The target was a DUF1905 domain-containing protein from the Patescibacteria group.

Target sequence: MKVFAIHGKVWKYEGPAGWYFVYVDKKISEKLREEKSAKRVAWGYIQIRAKVGKTSWDTTVFPTKEGPYLLAIKASVRKKEGIDEGDTVRVACTLL

Starting minibinder sequence: GEISEEEEKKEIRALVENVFDNIDDDIEIAEALIKFMKENILFPSDKNFEEFVKALEEFVKEKKQ

Backbone model:
């Protein structure tokens, strides 16, 4: 698997900075964990190129203790694409 | 494959940089970021988490200069 899509609801982690995330669904997360061709950093955190709307950026998806990976959507991307808490987004992802 | 300690430190630093770039963190809130990472994100061991925290603190210190 070299490409995958995230369809998910953006949620805001309660904290001083206002961090925004979307989960990688469980089935995709299980496949990502086993994907040997993925470029990884540190302890196997997976590097991707993400695209939502017209905006692309390189980022890392983080494994959670519950299993699904997290994708953070940084402020510059949210501003360009009009993304806010509660929105459902489609993020096209390519393994780097 | 075994990597050197220098290569491991470099990868941990890169992870710290990726976290700050992608989570919209302000260096003034590093304590909240550490708490978030500890509670939610999978680290292979407590030692690896401590290494992450140390690298994060060094990154914050550099950025305040």
């Amino acid at each position: 698997m070299k490409v995958f899509a995230i369809h998910g609801k953006v949620w805001k982690y309660e904290g001083p900075a206002g961090w925004y995330f979307v989960y990688v669904d469980k089935k995709i997360s299980e496949k990502l964990r086993e994907e040997k061709s993925a470029k990884r950093v540190a302890w196997g955190y997976i590097q991707i190129r993400a695209k939502v709307g017209k905006t692309s950026w390189d980022t890392t998806v983080f494994p959670t203790k519950e299993g699904p990976y997290l994708l953070a959507i940084k402020a510059s991307v949210r501003k360009k694409e009009g993304i806010d808490e509660g929105d459902t987004v489609r993020v096209a992802c390519t393994l780097l | 494959g075994e990597i050197s300690e220098e290569e491991e430190k470099k990868e941990i630093r890169a992870l710290v940089e990726n976290v700050f770039d992608n989570i919209d963190d302000d260096i003034e809130i590093a304590e909240a970021l550490i708490k978030f990472m500890k509670e939610n994100i999978l680290f292979p061991s407590d030692k690896n988490f401590e290494e992450f925290v140390k690298a994060l603190e060094e990154f914050v210190k550099e950025k305040k200069q």

All structures and outcomes described here were computed predictions rather than measurements.

Trial 1 introduced E39Y and P44D into the starting binder, the first parent. Glu39 had grazed target Tyr13 and Lys65, and Pro44 had rested on target Trp43. After these replacements, the binder was predicted to bind far more loosely, and the parent was kept. No reliable pose emerged. Putting a charge against the tryptophan may have been costly, although Tyr39 could also have contributed.

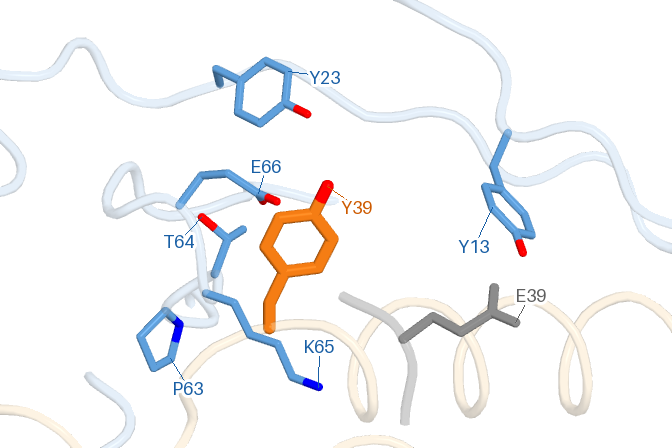
E39Y is overlaid on the parent's pose near target Tyr13 and Lys65, with the old side chain gray, the new one orange and target residues blue. Each close-up shows one of several predicted models, with close polar atoms joined by dashes; the discussion ignores those that don't recur across predictions.

Trial 2 combined A14E and I29V. Ala14, in the first helix, had brushed target Val41, while loop residue Ile29 lay against target Pro16, Ala17 and Trp19. Grafting the pair onto the parent improved its predicted grip, and this design became the parent. Val29 retained Ala17 and Trp19, and Glu14 only skimmed target Gln47. Binder Ile23 reached target Phe62, and binder Asp24 hydrogen-bonded to Trp19, though polar contacts elsewhere disappeared. The smaller valine perhaps let the loop settle differently.

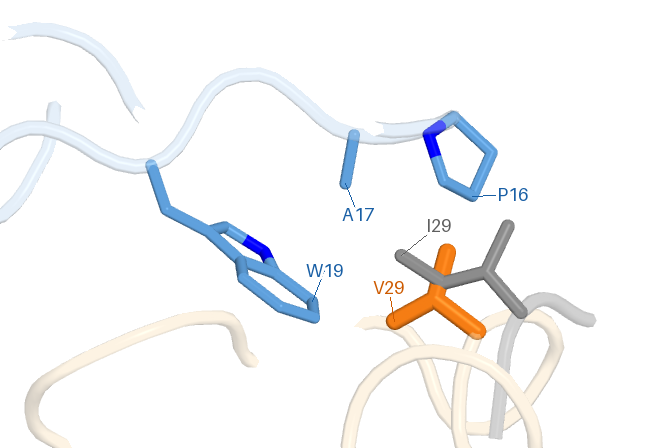
I29V is shown beside target Pro16, Ala17 and Trp19.

Trial 3 tested L33F and F43Y, whose original side chains touched target Trp19 and Trp43, respectively. According to the structural model, the replacements decreased binding, and neither was retained. Both new rings kept those partners, but binder Ile23 left target Phe21 and Phe62, and Asp24 lost its bond to Trp19. The extra bulk may have displaced that loop.

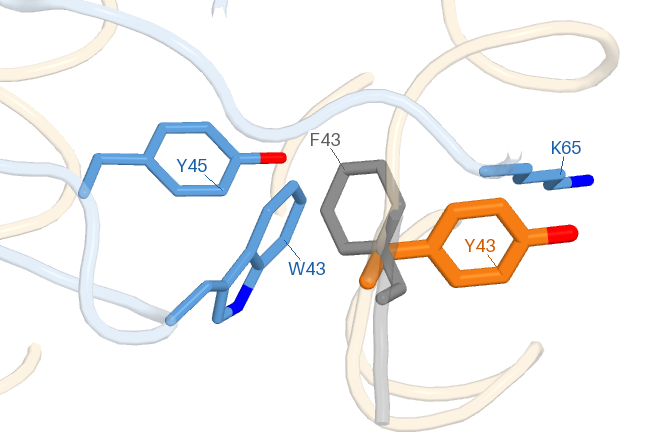
F43Y is shown with target Trp43, Tyr45 and Lys65.

Trial 4 brought together D21Q, I23V and E39Y. Asp21 had grazed target Lys74, Ile23 had nestled among target Trp19, Phe21 and Phe62, and Glu39 had lain at the edge of target Tyr13 and Lys65. Predicted binding became far looser, with no dependable pose, so the parent stood. Valine may have underfilled the aromatic cluster, but Tyr39 was again a suspect.

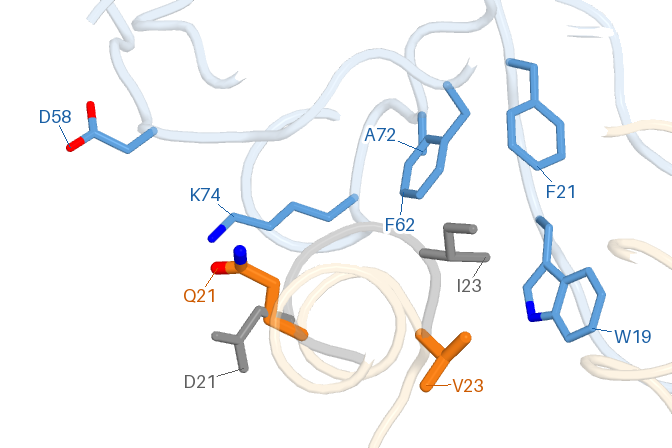
I23V and D21Q are overlaid on the parent's pose near target Trp19, Phe21, Phe62 and Lys74.

Trial 5 made I41L and L42R in the loop after the second helix. Ile41 had packed against target Tyr45 and Phe62, while the backbone of Leu42 hydrogen-bonded to target Tyr45 and Pro63. The pair loosened the predicted grip and was dropped. These local contacts survived, but binder Ile23 and Asp24 lost the same interactions as in trial 3. The local contacts did not explain the decline.

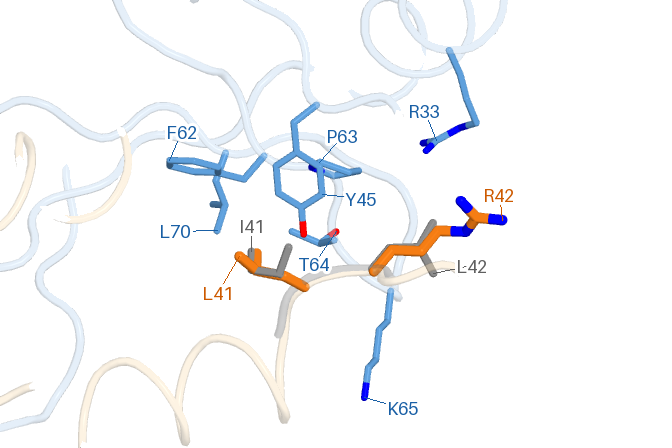
I41L and L42R are shown with target Tyr45, Phe62 and Pro63.

Trial 6 altered the first helix with L15Y, N18T and N22R. Leu15 had touched target Trp43 and Tyr45, and Asn18 and Asn22 had hydrogen-bonded to target Thr60 and Thr59. Modelled binding decreased, leaving the parent in place. Tyr15 additionally reached Thr60, Arg22 bonded to the backbone of target Ala17, and binder Phe20 met the aromatic cluster as Ile23 partly withdrew. The helix had apparently shifted into a less favorable position.

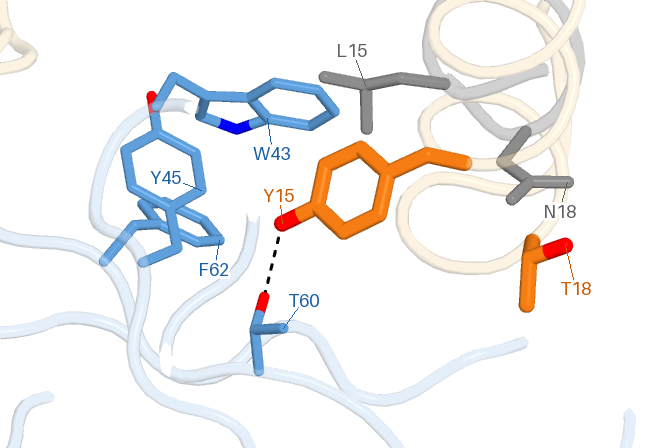
L15Y and N18T are shown near target Trp43, Tyr45 and Thr60, with the parent overlaid on the new pose.

Trial 7 placed L33E and F36Y in the second helix. Leu33 had leaned on target Trp19, and Phe36 on target Tyr13, Trp19 and Phe21. Afterward the binder was expected to bind far more loosely, and both were discarded. The model found no convincing pose. Burying a carboxylate or hydroxyl among these rings probably cost favorable contacts with water.

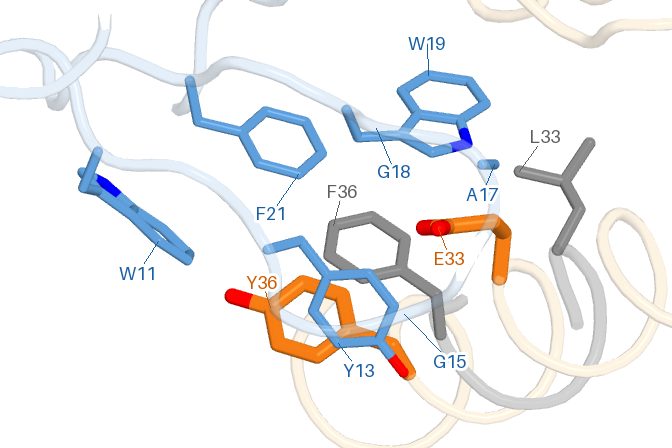
F36Y and L33E are shown facing target Tyr13, Trp19 and Phe21.

Trial 8 comprised I12V, E39K and L42K. Ile12 had contacted target Trp43, Glu39 had brushed target Tyr13 and Lys65, and Leu42 had made backbone bonds to target Tyr45 and Pro63. Grafting these onto the parent improved its predicted grip, and all were carried forward. Val12 kept Trp43, Lys42 kept the backbone bonds, Lys39 merely skimmed Lys65, and binder Leu15 gained target Val41. Such modest changes offered no clear explanation.

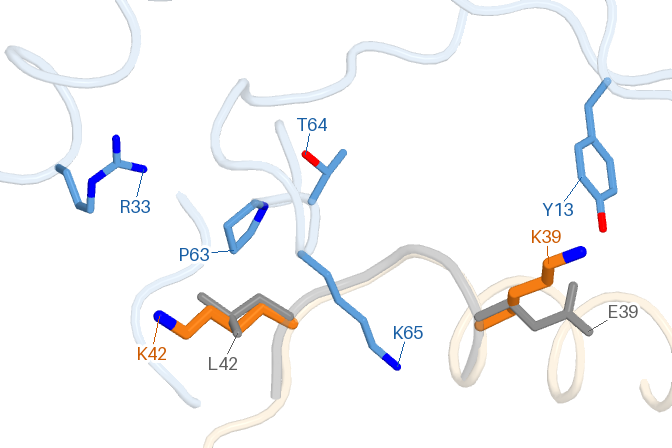
L42K and E39K are shown near target Tyr13, Pro63 and Lys65.

Trial 9 joined I3L, A32S and P44L. Ile3 had no stable target partner, Ala32 sat against target Pro16 and Trp19, and Pro44 against target Trp43. According to the model, binding decreased sharply, and the parent remained. No trustworthy pose was obtained. Serine added polarity at a nonpolar contact, and leucine removed proline's backbone constraint, so either could have mattered, as could Leu3.

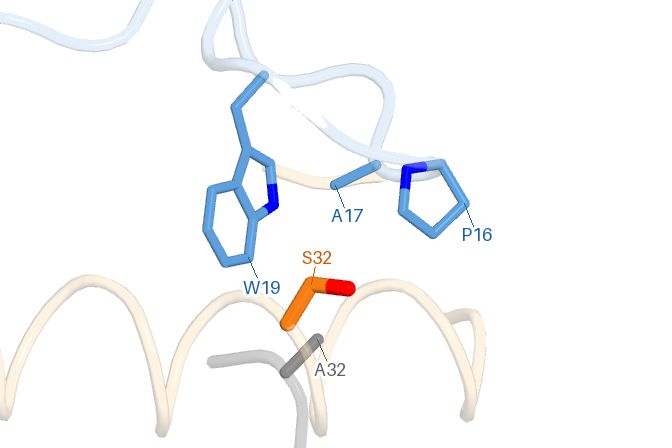
A32S is shown beside target Pro16, Ala17 and Trp19.

Trial 10 paired P44Y with F52W, at a loop position and a third-helix position that both touched target Trp43. The variant was predicted to bind far more loosely and was set aside. Its placement was uncertain. The larger rings may have crowded the space around the tryptophan.

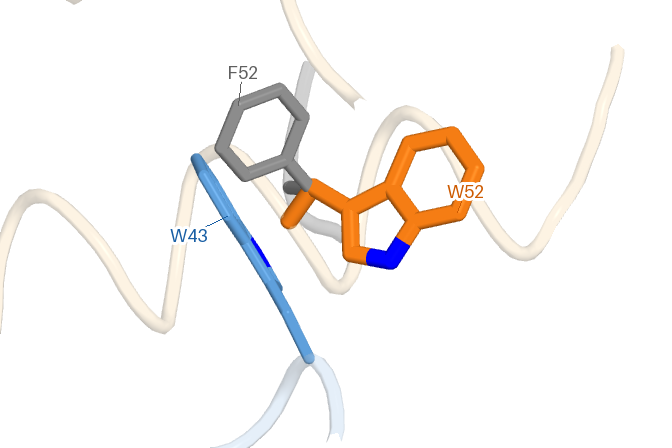
F52W is shown with target Trp43.

Trial 11 applied V29D and P44L. Val29 had rested on target Trp19, and Pro44 on target Trp43. The replacements greatly loosened the predicted grip and were not kept. No pose could be assigned with confidence, possibly because the contacts at both tryptophans were disturbed together.

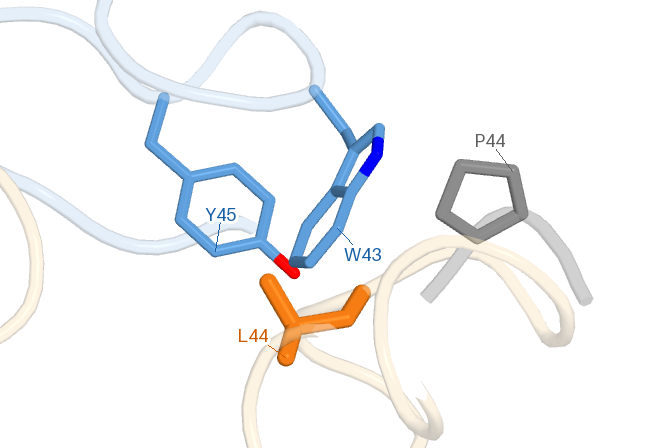
P44L is overlaid on the parent's pose near target Trp43 and Tyr45.

Trial 12 introduced N22Q, F36L and K42R. Asn22 had hydrogen-bonded to target Thr59, Phe36 had met target Tyr13, Trp19 and Phe21, and the Lys42 backbone had bonded to target Tyr45 and Pro63. Computed binding fell steeply, with no reliable pose, and the parent was retained. Losing the Phe36 ring was a plausible cause, though it was not tested alone.

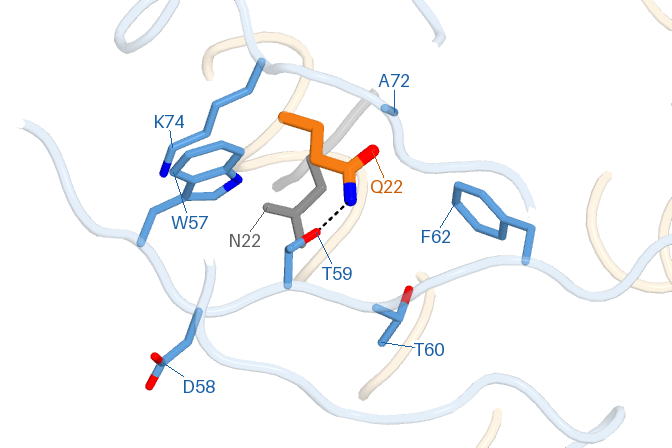
N22Q is shown near target Thr59, Thr60 and Phe62.

Trial 13 made N22A and D24E around the end of the first helix. Asn22 had hydrogen-bonded to target Thr59, and Asp24 to target Trp19. After these replacements, the binder was predicted to bind tighter, and it became the parent. Ala22 packed against target Phe62. Glu24 lay along target Lys74 and hydrogen-bonded to the backbone of target Ala75 and to both backbone and side chain of Ser76, while binder Asp25 took over the Trp19 bond. Binder Phe36 and Met37 gained target Phe62 and Tyr45, respectively, although Asn18 released target Thr60. Alanine's small size probably allowed a closer approach, while glutamate's extra reach suited the start of the target helix.

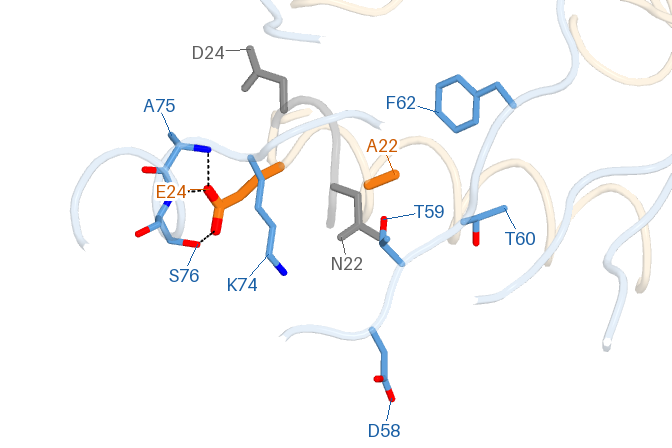
N22A and D24E are shown with target Thr59, Phe62, Lys74, Ala75 and Ser76.

Trial 14 combined I3L and I41Y. Ile3 made no lasting target contact, whereas Ile41 fitted against target Tyr45, Phe62 and Pro63. Grafting them onto the parent greatly loosened its predicted grip, so neither was adopted. The pose was unresolved. Tyrosine may have fitted the site poorly, but the effect of Leu3 could not be separated.

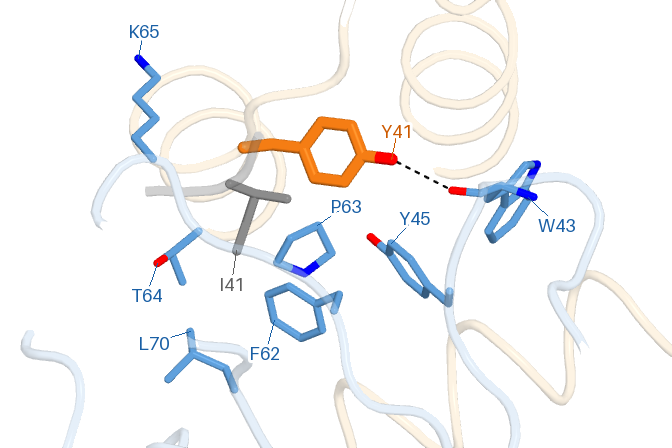
I41Y is shown among target Tyr45, Phe62 and Pro63.

Trial 15 repeated I3L and I41Y and added D25V, at the aspartate that hydrogen-bonded to target Trp19. According to the model, binding again fell far below that of the parent, which was kept. No credible pose appeared. Valine could not supply the side-chain bond, but the other replacements had already fared this badly without it.

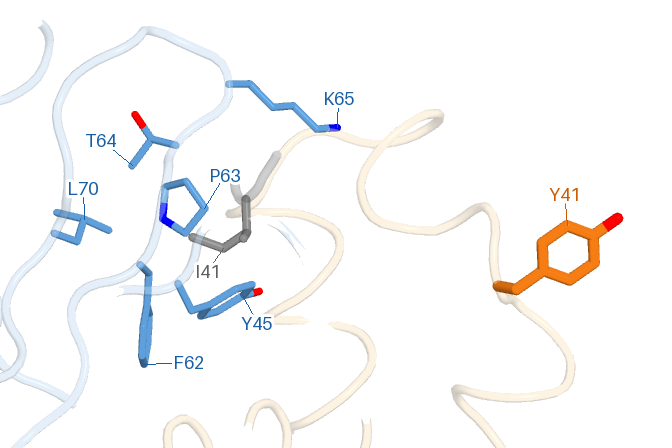
I41Y is overlaid on the parent's pose near target Tyr45, Phe62 and Pro63.

Trial 16 coupled V29D with I41Y. Val29 had touched target Trp19, and Ile41 target Tyr45, Phe62 and Pro63. The variant was expected to bind more loosely and was not carried forward. Asp29 left the interface, as might be expected of a charge beside a nonpolar surface. Tyr41 bonded to the backbone of target Trp43 but gave up Tyr45, and binder Ile23 and Phe36 lost Phe62. Tyrosine could evidently be accommodated, suggesting that Leu3 had contributed to the larger declines in trials 14 and 15.

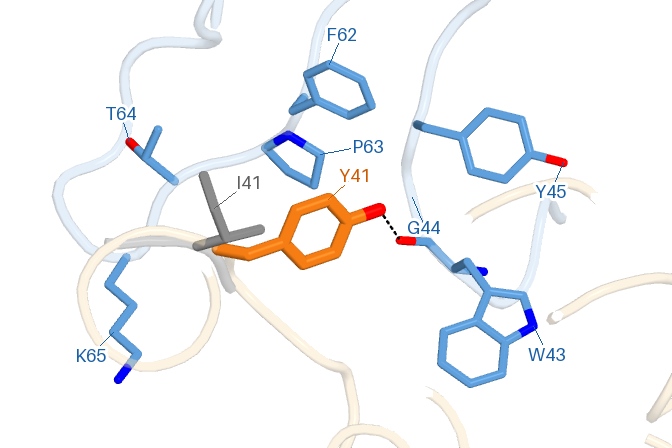
I41Y is shown with target Trp43, Tyr45, Phe62 and Pro63.

Trial 17 tested E8L and P44L. Glu8 had no regular target partner, while Pro44 contacted target Trp43. The pair severely loosened the predicted grip, and the parent stood. Once more a design lacking Pro44 had no dependable pose, hinting that proline helped shape this loop.

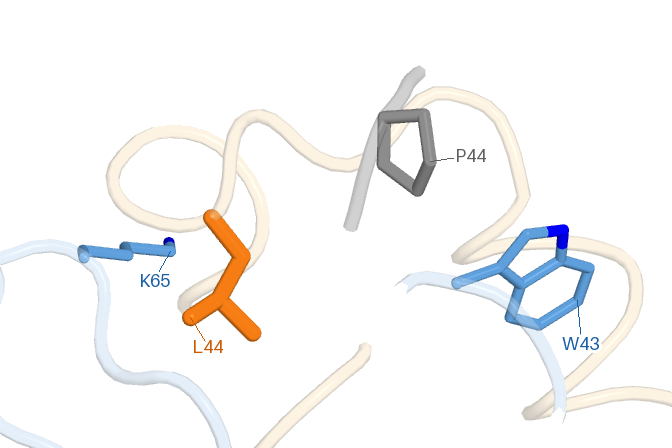
P44L is overlaid on the parent's pose near target Trp43 and Lys65.

Trial 18 made E8L, E28K and E51M. Glu8 and Glu28 had no persistent target contacts, and Glu51 only grazed target Trp43. Modelled binding decreased greatly, and all were discarded. Leu8 now met Trp43, Lys28 brushed target Pro16, and Met51 had no steady partner. Binder Leu15 lost target Val41 and Trp43, and Ala22 lost target Phe62. The new leucine may have drawn the first helix out of position, or the loss of negative charge may have mattered against this lysine-rich target.

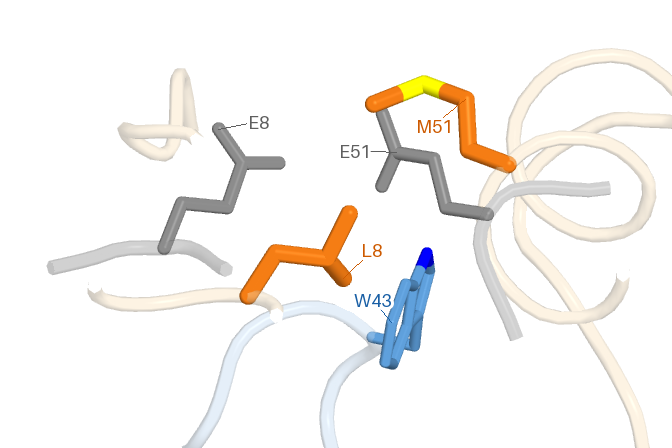
E8L and E51M are shown near target Trp43, with the parent overlaid on the new pose.

Trial 19 combined A22M and P44A. Ala22 had packed against target Phe62, and Pro44 against target Trp43. After these replacements, predicted binding was far looser, and the parent was kept. Neither new residue held a stable target contact, and binder Ile23 lost Phe62. Methionine was probably too long for the close approach, and alanine lacked proline's ring.

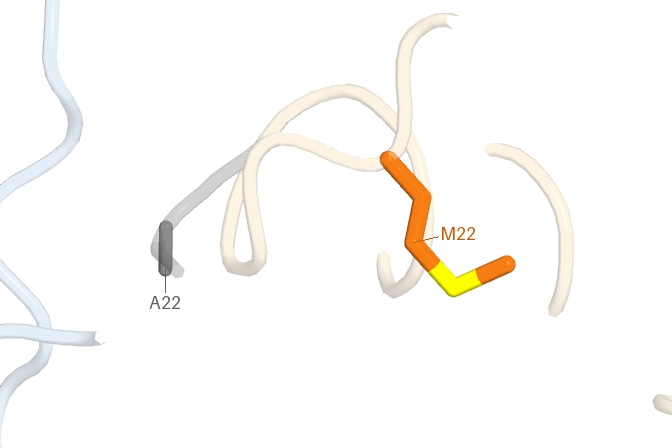
A22M is shown with the parent overlaid on the new pose, with no target residue near enough to be drawn.

The best design came from trial 13 and carried I12V, A14E, N22A, D24E, I29V, E39K and L42K. It was predicted to bind far better than the starting binder, with a confidently modelled interface.

Final sequence: GEISEEEEKKEVRELVENVFDAIEDDIEVAEALIKFMKKNIKFPSDKNFEEFVKALEEFVKEKKQ

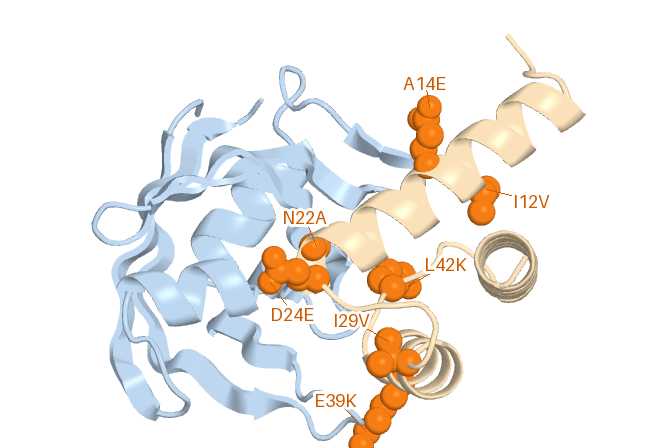
The final complex is shown with the target pale blue, the binder pale orange and side chains that differ from the start as orange spheres.

The predictions favored close, nonpolar coverage of the target's aromatic residues. Binder Ile23, Val29, Leu33 and Phe36 covered target Trp19, with Phe36 also meeting Tyr13 and Phe21. Binder Val19, Ala22, Ile23, Phe36 and Ile41 gathered around target Phe62, while binder Val12, Leu15, Phe43, Pro44 and Phe52 surrounded target Trp43. The preferred side chains were small at binder positions 22 and 32, branched and aliphatic at 23, 29 and 41, phenylalanine at 36, and proline at 44.

Polar contacts completed the modelled interface. Binder Glu24 reached target Ala75 and Ser76, Asp25 bonded to target Trp19, and the backbone of binder residues 38, 40 and 42 engaged target Lys65 and Pro63. The predictions argued against charges facing the tryptophans, larger rings at snug positions, long side chains at position 22 and any tested replacement of Pro44. Because replacements were always made in groups, these preferences remained inferences about individual positions.